# Shaping a minibinder against a DinB-like protein

The target is a DinB-like domain-containing protein from Bacillales.

Target sequence: MSEQKRKILEHYEQSIAWASGLRVLTEEQWRTPIAEGKWTIAEIIGHLHPWDEFVVSQRLPYLFKNAPLPKGPNAEDINQQAAAISRKRTKEDTISEFVAGRRKLITAIEQLEDELWTQTFRIGQTELSLFSYFSSLAEHDEHHFGQIRQICHARS

Starting binder sequence: MTALDYLAELFYDKNPVIRDLYDRERKIIDSGDDSPEAKKKLREIMEDLLEIFPLLYDDMKEYEF

Folding the sequences together gives this model.
């Protein structure tokens, strides 16, 4: 297994364990905005799920093809829809959906051939590798996990 | 502050893709080149950002110009 692939998989496995730990939050904590006028913990976790699905279904199958990438969905619509869904779902259902979806992403990453991790691809005029792409997604995760940790620490 | 300026404050050290996009933007801005070709390249950089990372849209939409 590529060392880069192993590092990316380690992030996603750790993210599942970390998100599973959020089950201990009270309903009040779960519905707490990370700052005035911003998303709640529920909405933050909820919005990550459709983007994992996008990566699995609309990015990974096409990155190394000789064809244009599928057009991405409208990001504002996806985020607003995911936030609205998280406000109607229980904490357990939101976390379980995230964990299940992220396990599908882990499986898709595991199935990427090791030689692909030495190659580059283009999106527009920008050159990326699988490692730079997934590292960037991991940094987005860590940004949000940091926001959640901060609010949970302050309330504990 | 541009959306990319904001994202660089958060991610420049750890995110090589944001770093590449930001460095390309700064090269054009710092050169003082305001030709139509330079402006087109700046738009392409922003289009690439949004195409690569559509999930970041809500983080950066308040900084668009």
């Amino acid at each position: 297994m590529s060392e880069q692939k192993r590092k990316i998989l380690e992030h996603y496995e750790q993210s599942i364990a970390w998100a599973s730990g959020l089950r201990v939050l009270t309903e009040e904590q779960w519905r707490t905005p990370i700052a005035e006028g911003k998303w709640t913990i529920a909405e933050i976790i909820g919005h990550l799920h459709p983007w994992d699905e996008f990566v699995v279904s609309q990015r990974l199958p096409y990155l190394f093809k000789n064809a244009p990438l599928p057009k991405g969905p409208n990001a504002e619509d996806i985020n607003q829809q995911a936030a609205a869904i998280s406000r109607k779902r229980t904490k357990e259902d939101t976390i379980s959906e995230f964990v299940a979806g992220r396990r599908k992403l882990i499986t898709a990453i595991e199935q990427l051939e090791d030689e692909l991790w030495t190659q580059t691809f283009r999106i527009g005029q920008t050159e990326l590798s699988l490692f730079s792409y997934f590292s960037s997604l991991a940094e987005h995760d860590e940004h949000h996990f940091g926001q959640i940790r901060q609010i949970c620490h302050a309330r504990s | 502050m541009t959306a990319l300026d904001y994202l660089a404050e958060l991610f420049y050290d750890k995110n090589p893709v944001i770093r590449d996009l930001y460095d390309r933007e700064r090269k054009i801005i710092d050169s003082g080149d305001d030709s139509p070709e330079a402006k087109k390249k700046l738009r392409e950089i922003m289009e690439d950002l949004l195409e690569i990372f559509p999930l970041l849209y809500d983080d950066m939409k308040e900084y668009e110009f």

The structures and outcomes described here are computed predictions, and none has been measured.

## The binder's third helix

Binder Ile52 nestles against target Ile123, Thr126, Leu128 and Tyr133, and its backbone hydrogen-bonds to target Arg59. Does Ile52Tyr make the modelled binder stickier?

No, it is predicted to be far less sticky, so the starting design remains the running best. Tyrosine hydrogen-bonds to target Ser136 and the Ser132 backbone but leaves Arg59, Ile123 and Thr126. This largely nonpolar patch probably suits a compact, branched side chain better.

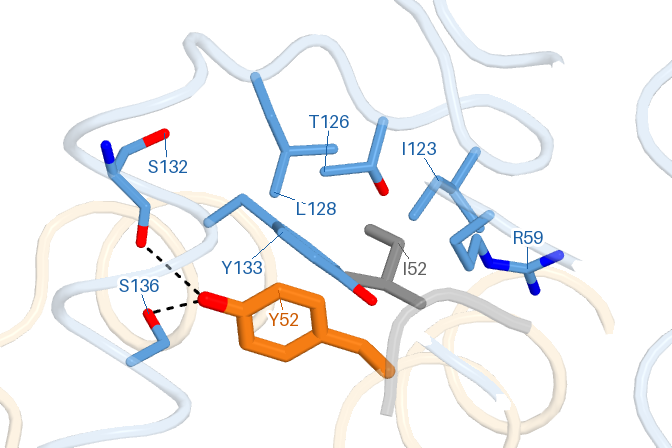
Ile52Tyr, with the old side chain gray, the new one orange, and target residues including Ile123, Leu128 and Ser136 blue. In every panel, a dashed line is a polar contact in that particular model; a bond that most other predictions lack is treated as absent in the text.

Binder Pro54 rests on target Trp51. What happens to predicted affinity with Pro54Gly?

Predicted affinity rises, and the variant becomes the running best. Glycine only grazes target Trp51, Ala75 and Asn79, while binder Asn15 gains a hydrogen bond to target Glu139 and binder Leu21 meets target Thr126. Although a few other contacts disappear, removing the rigid ring may let the binder settle better.

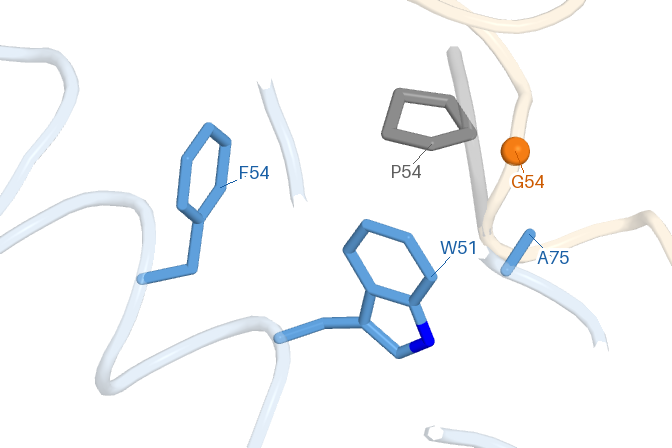
Pro54Gly beside target Trp51, Phe54 and Ala75.

Binder Glu44 touches target Gln125, binder Leu56 meets target His140, and binder Tyr57 lies against target Ala75 and Glu76. Should Glu44Arg + Leu56Val + Tyr57Asn be considered a downgrade?

Yes, a large predicted downgrade, and it is dropped. Arg44 still touches target Gln125, but Val56 now makes a backbone hydrogen bond to target Asn79, and Asn57 moves to target Trp39 and His144. These new partners suggest that the smaller side chains let this stretch shift, though no substitution is tested alone.

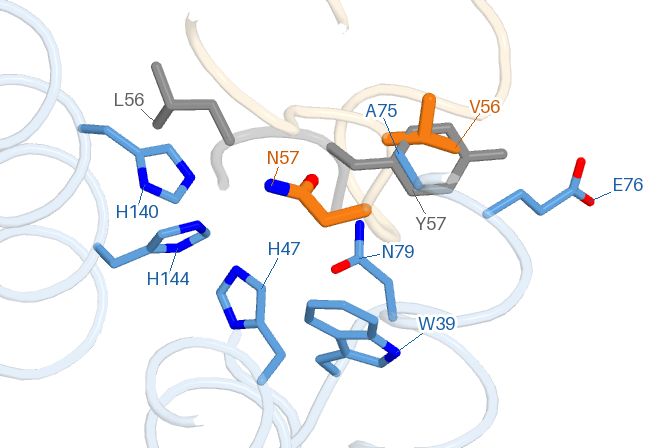
Tyr57Asn + Leu56Val near target Trp39, Asn79 and His144, with the old binder laid onto the new pose.

Binder Arg24 hydrogen-bonds to target Thr126, binder Glu51 forms a salt bridge with target Arg59, and binder Asp58 touches target Trp39. Is Arg24Gln + Glu51Phe + Asp58Glu expected to be affinity-enhancing, affinity-reducing or neutral?

Strongly affinity-reducing in the prediction, so it is discarded. No reliable bound arrangement emerges, leaving the new contacts unknown. Losing the charged side chains at binder positions 24 and 51 is one possible cause.

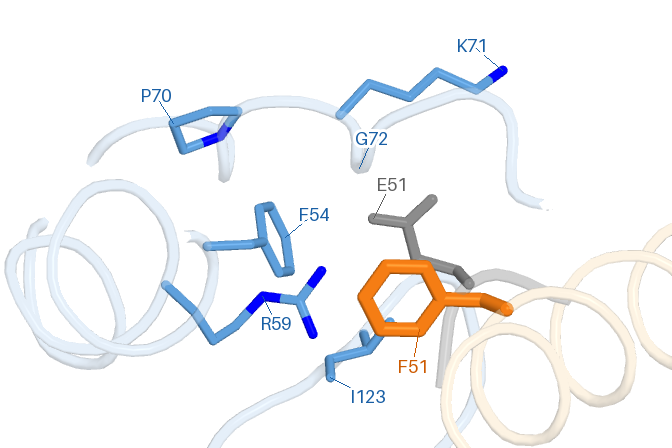
Glu51Phe near target Arg59, Lys71 and Ile123, with the variant laid onto the earlier design's pose.

Binder Leu55 sits against target Trp51, Leu137 and His140, binder Asp58 touches target Trp39, and binder Asp59 hydrogen-bonds to target His143. Does Leu55Pro + Asp58Glu + Asp59Glu damage the interface?

No, binding is predicted to benefit, and all three are carried forward. Pro55 keeps target Trp51 and His140 but loses Leu137, Glu58 stays on target Trp39, and Glu59 adds a hydrogen bond to target Gln147. Glutamate's longer reach or proline's rigidity may help, but their effects cannot be separated.

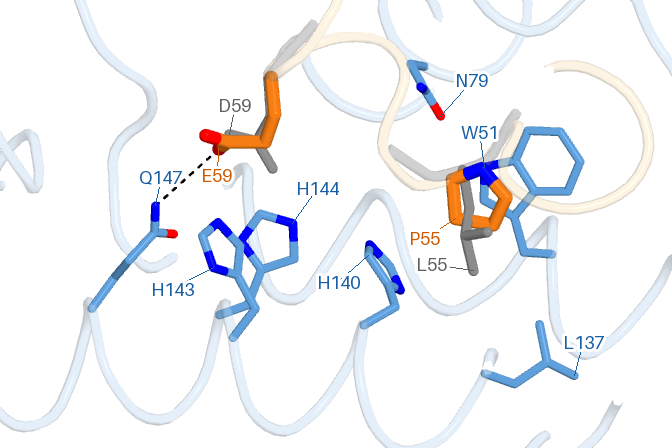
Leu55Pro + Asp59Glu with target Trp51, His140, His143 and Gln147.

## Around target Glu139 and Arg59

Binder Lys14, in a loop, only brushes target Glu139. Is it true that the Lys14Arg variant is predicted to bind more poorly than the running best?

No, predicted binding is comparable, and lysine stays. Arginine makes fuller contact with target Glu139, but exchanging one positive charge for another apparently adds little.

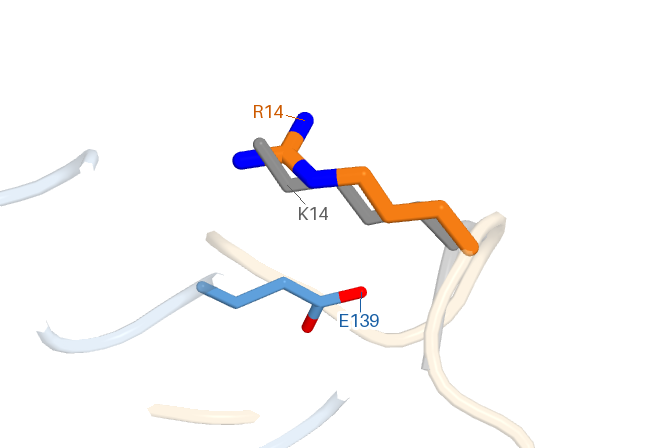
Lys14Arg beside target Glu139.

Besides its salt bridge to target Arg59, binder Glu51 touches target Lys71 and Ile123 and hydrogen-bonds to the Gly72 backbone. Does Glu51Gln make the modelled binder stickier?

No, it is predicted to be less sticky, so glutamate stays. Gln51 keeps the bond to target Gly72 and reaches Arg59 through its own backbone, but loses the salt bridge and the packing. Those losses plausibly matter in this design.

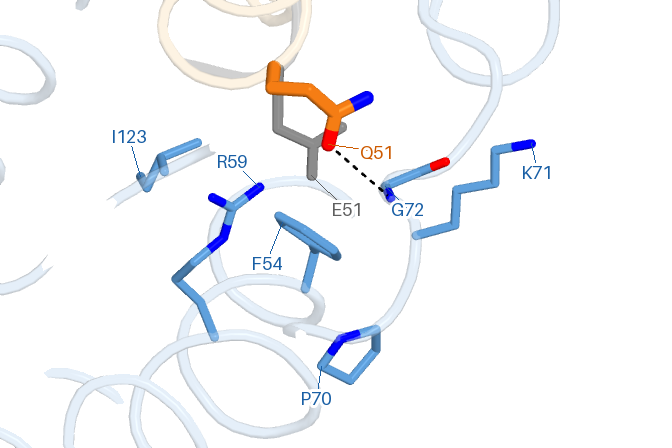
Glu51Gln with target Arg59, Lys71, Gly72 and Ile123.

In the binder's first helix, Leu10 grazes target His143 and Phe11 rests against it, while in the third, Leu56 touches target His140. What happens to predicted affinity with Leu10Lys + Phe11Tyr + Leu56Phe?

Predicted affinity rises, giving a new running best. Lys10 hydrogen-bonds to target His143, Tyr11 meets target Glu139, and Phe56 spans target Ser136, Glu139 and His140. Binder Pro55 also reaches target Leu137. Together, these gains along the target helix may outweigh the hydrogen bonds that binder Glu59 gives up.

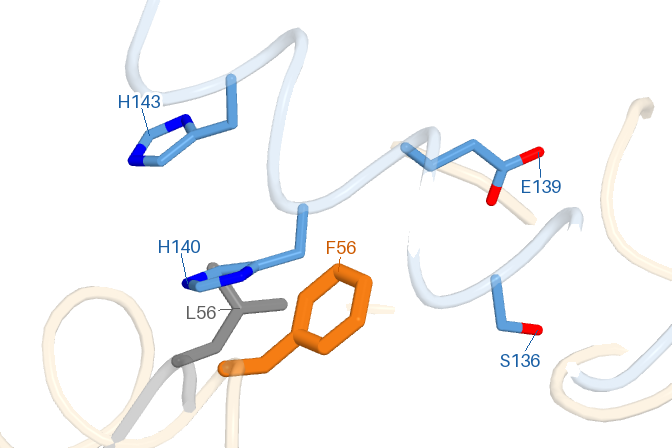
Leu56Phe against target Ser136, Glu139, His140 and His143.

## The middle of the third helix

Binder Phe53 touches target Ser136, binder Pro55 lies on target Trp51, Leu137 and His140, and binder Glu59 meets target His143. Should Phe53His + Pro55Leu + Glu59Arg count as a downgrade?

Yes, the predicted downgrade is large, and none is kept. Leu55 preserves proline's contacts and the new arginine hydrogen-bonds to target His143, but binder Lys10 loses its bond there, and His53 scarcely reaches target Ser136. A more polar ring at binder position 53 or the charge reversal at 59 could be responsible.

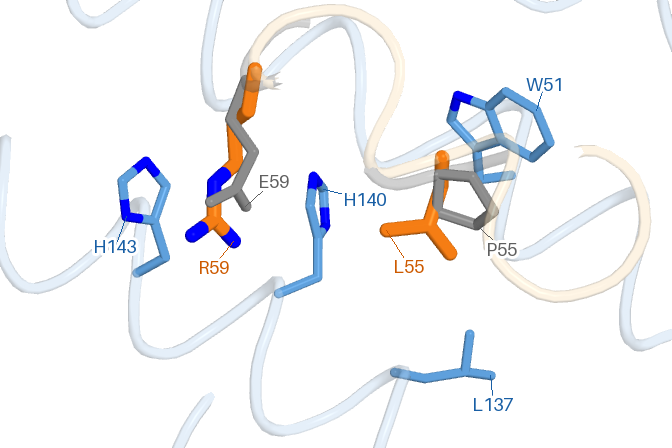
Pro55Leu + Glu59Arg with target Trp51, Leu137, His140 and His143.

Phe53Ala removes the binder ring that rests on target Ser136. Would the model class it as affinity-enhancing, affinity-reducing or neutral?

It is computed to be affinity-reducing, so phenylalanine stays. Alanine makes no lasting target contact, binder Tyr11 leaves target Glu139, and binder Pro55 leaves target Leu137. The ring probably supports the surrounding interface as well as making its own contact.

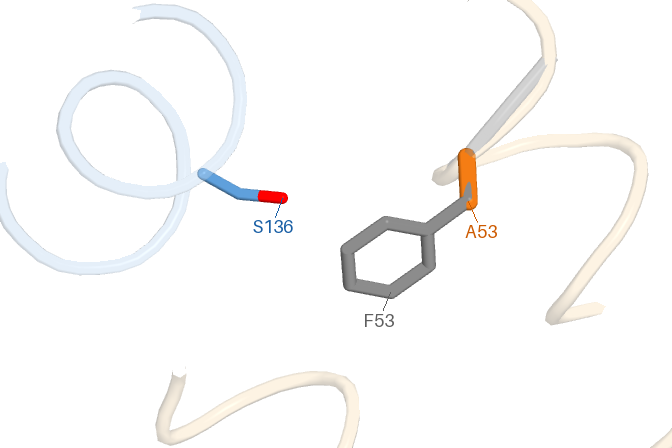
Phe53Ala beside target Ser136.

Binder Glu51 still pairs with target Arg59 and contacts Lys71, Gly72 and Ile123. Does Glu51Gln damage the interface of the present running best?

No, predicted binding holds, though the substitution is not adopted. The salt bridge and packing vanish just as in the earlier round, so these contacts do not explain the different outcome. The value of this charge may depend on the rest of the binder.

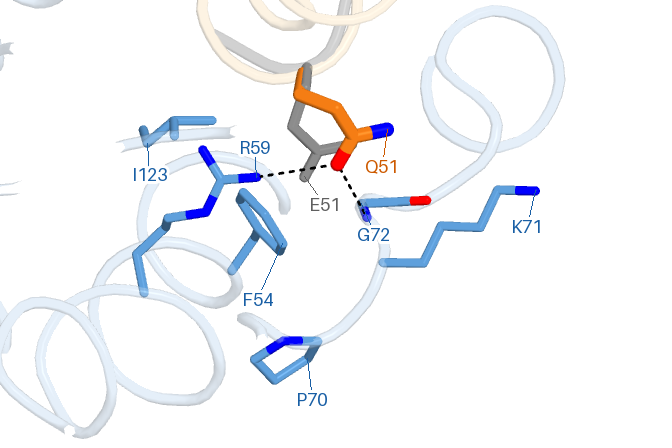
Glu51Gln near target Arg59, Lys71 and Gly72.

Binder Glu9 has no stable target partner, binder Gly54 skims target Trp51 and Ala75, and binder Phe56 covers target Ser136, Glu139 and His140. Is it true that Glu9Ala + Gly54Pro + Phe56Ser gives poorer predicted binding than the running best?

Yes, far poorer in the prediction, and it is set aside. Ala9 likewise finds no partner, Pro54 returns to target Trp51, and Ser56 retains only a faint touch on target His140. Losing the aromatic ring and restoring the previously disfavored proline may both contribute.

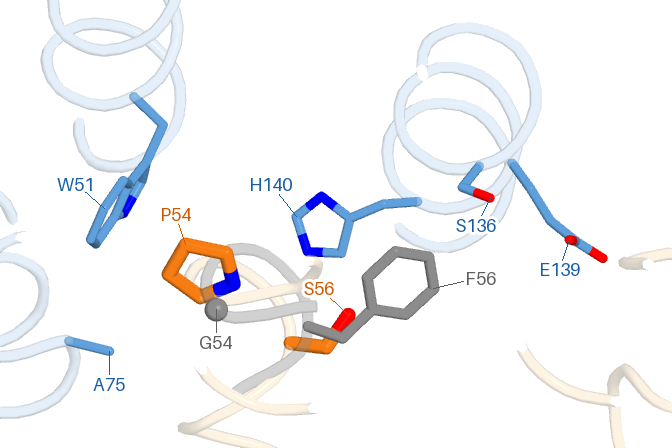
Phe56Ser + Gly54Pro with target Trp51, Ser136, Glu139 and His140.

## Near target Trp39, Trp51 and Ala75

Binder Tyr57 lies on target Ala75 and Glu76, binder Glu58 on target Trp39, and binder Glu59 on target His143. Does Tyr57Thr + Glu58Gln + Glu59Ala make the modelled binder stickier?

No, it is predicted to be less sticky, and the running best stands. Thr57 and Gln58 hydrogen-bond to target Asn79 and Gln80, respectively, and Ala59 still touches target His143. However, Thr57 misses target Glu76, and binder Lys10 loses its hydrogen bond. New polar bonds compete with water and may not repay such losses.

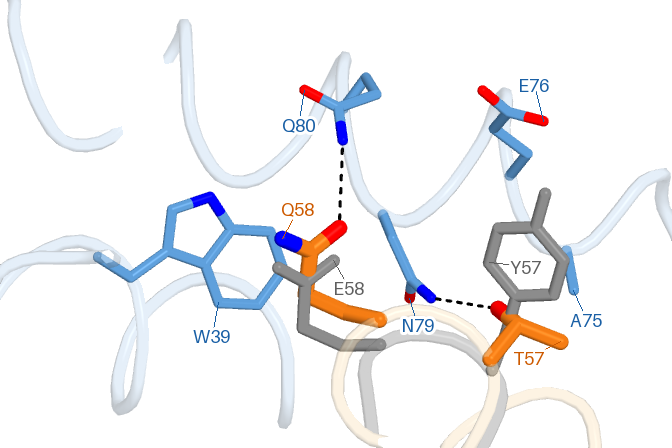
Tyr57Thr + Glu58Gln with target Trp39, Ala75, Glu76, Asn79 and Gln80.

Binder Gly54 lightly touches target Trp51 and Ala75. What happens to predicted affinity when Gly54Asp is introduced?

Predicted affinity falls, and glycine stays. Aspartate presses on target Trp51, while binder Pro55 loses target Leu137 and binder Phe56 loses target Ser136. Both proline and aspartate touch the tryptophan more fully yet fare worse than glycine, suggesting that a side chain here disturbs the wider fit.

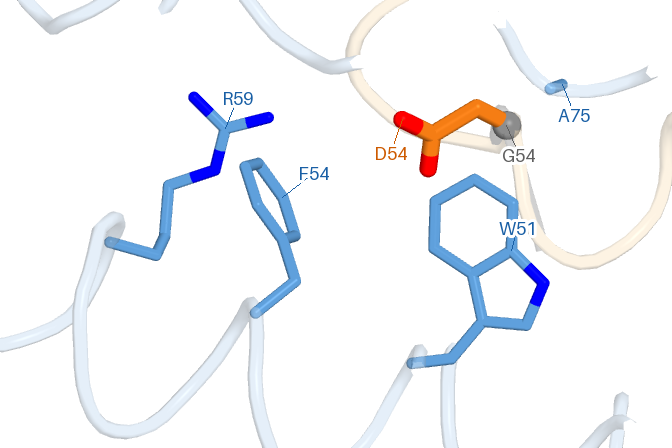
Gly54Asp beside target Trp51, Phe54, Arg59 and Ala75.

## The target's Thr126 loop and Ser136 helix

Binder Asp48 touches target Gly124 and hydrogen-bonds to Gln125 and Thr126. Binder Lys14 brushes target Glu139, and binder Phe56 covers target Ser136, Glu139 and His140. Should Lys14Tyr + Asp48Tyr + Phe56Ser be considered a downgrade?

Yes, a large one is predicted, and it is dropped. The model cannot place this binder reliably, so any reason is tentative. Tyrosine probably cannot reproduce aspartate's compact grip on the loop backbone, and serine again removes a broad packing surface.

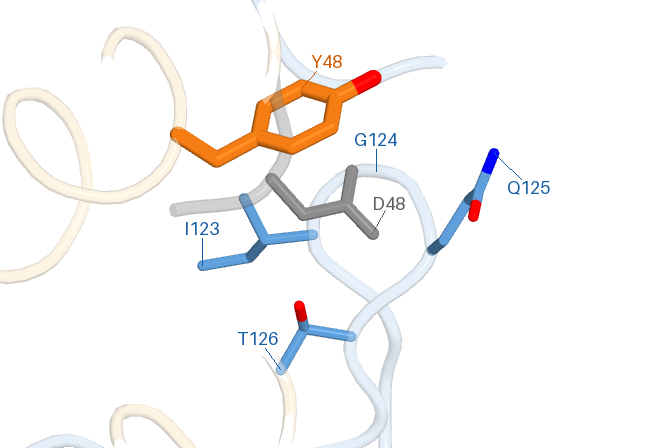
Asp48Tyr beside target Ile123, Gly124, Gln125 and Thr126.

Binder Arg24 hydrogen-bonds to target Thr126, binder Gly54 skims target Trp51 and Ala75, and binder Tyr57 rests on target Ala75 and Glu76. Is Arg24Glu + Gly54Asp + Tyr57Thr expected to enhance affinity, reduce it or be neutral?

It is predicted to reduce affinity sharply and is not kept. Asp54 gains a salt bridge to target Arg59, but binder Glu24 and Leu21 both lose target Thr126, and Thr57 keeps only target Ala75. A looser hold on the loop may compound the cost already seen for Gly54Asp.

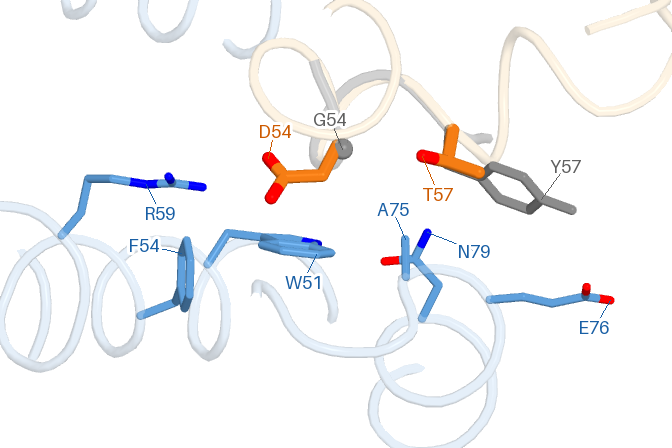
Tyr57Thr + Gly54Asp with target Trp51, Arg59, Ala75 and Glu76.

Binder Asn15, in the loop after the first helix, hydrogen-bonds to target Ser136 and Glu139. Does Asn15His damage the interface?

Yes, binding is predicted to suffer, so asparagine stays. Histidine lies against target Ser135, Ser136 and Glu139 but makes neither hydrogen bond. The smaller amide probably places its donor and acceptor better.

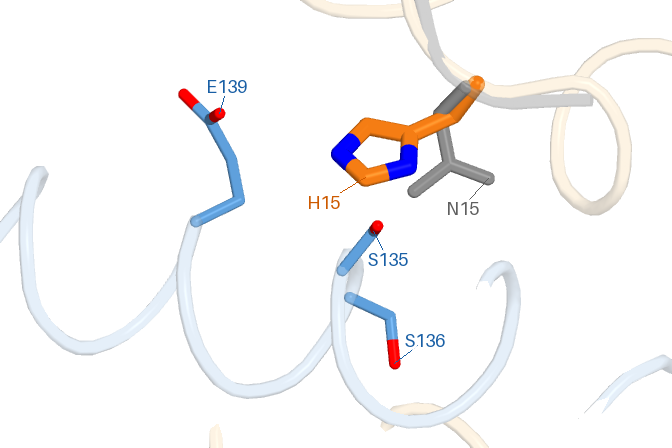
Asn15His against target Ser135, Ser136 and Glu139.

## The whole interface

The overall best design carries Leu10Lys + Phe11Tyr + Pro54Gly + Leu55Pro + Leu56Phe + Asp58Glu + Asp59Glu. It is predicted to bind far better than the start, with a confidently modelled interface.

Final binder sequence: MTALDYLAEKYYDKNPVIRDLYDRERKIIDSGDDSPEAKKKLREIMEDLLEIFGPFYEEMKEYEF

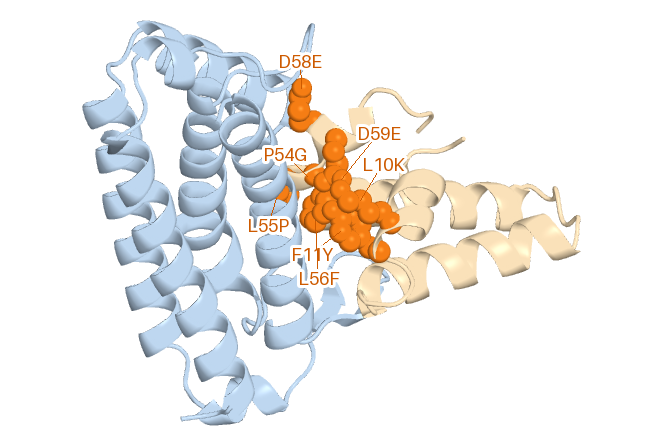
The final complex, with the target pale blue, the binder pale orange, and side chains that differ from the start as orange spheres.

What does this target want from a binder? The predictions favor a nonpolar center on the third helix: compact Ile52 against target Ile123 and Leu128, aromatic Phe53 and Phe56 along the target's Ser136 helix, and glycine at 54 followed by Pro55 beside target Trp51.

Around that center, they favor well-placed polar groups: binder Asn15 for target Ser136 and Glu139, binder Arg24 and Asp48 for the target's Thr126 loop, and binder Lys10 for target His143. Binder Tyr57, Glu58 and Glu59 extend the packing, while the benefit of Glu51 depends on context. Support for binder positions 10, 24, 48 and 55 to 59 comes only from combined substitutions and is less certain.

The predictions argue against tyrosine at binder position 52, alanine at 53, proline or aspartate at 54, histidine at 15, and combinations that shrink 56 or 57. An extra hydrogen bond or salt bridge does not reliably improve predicted binding when the surrounding fit is lost.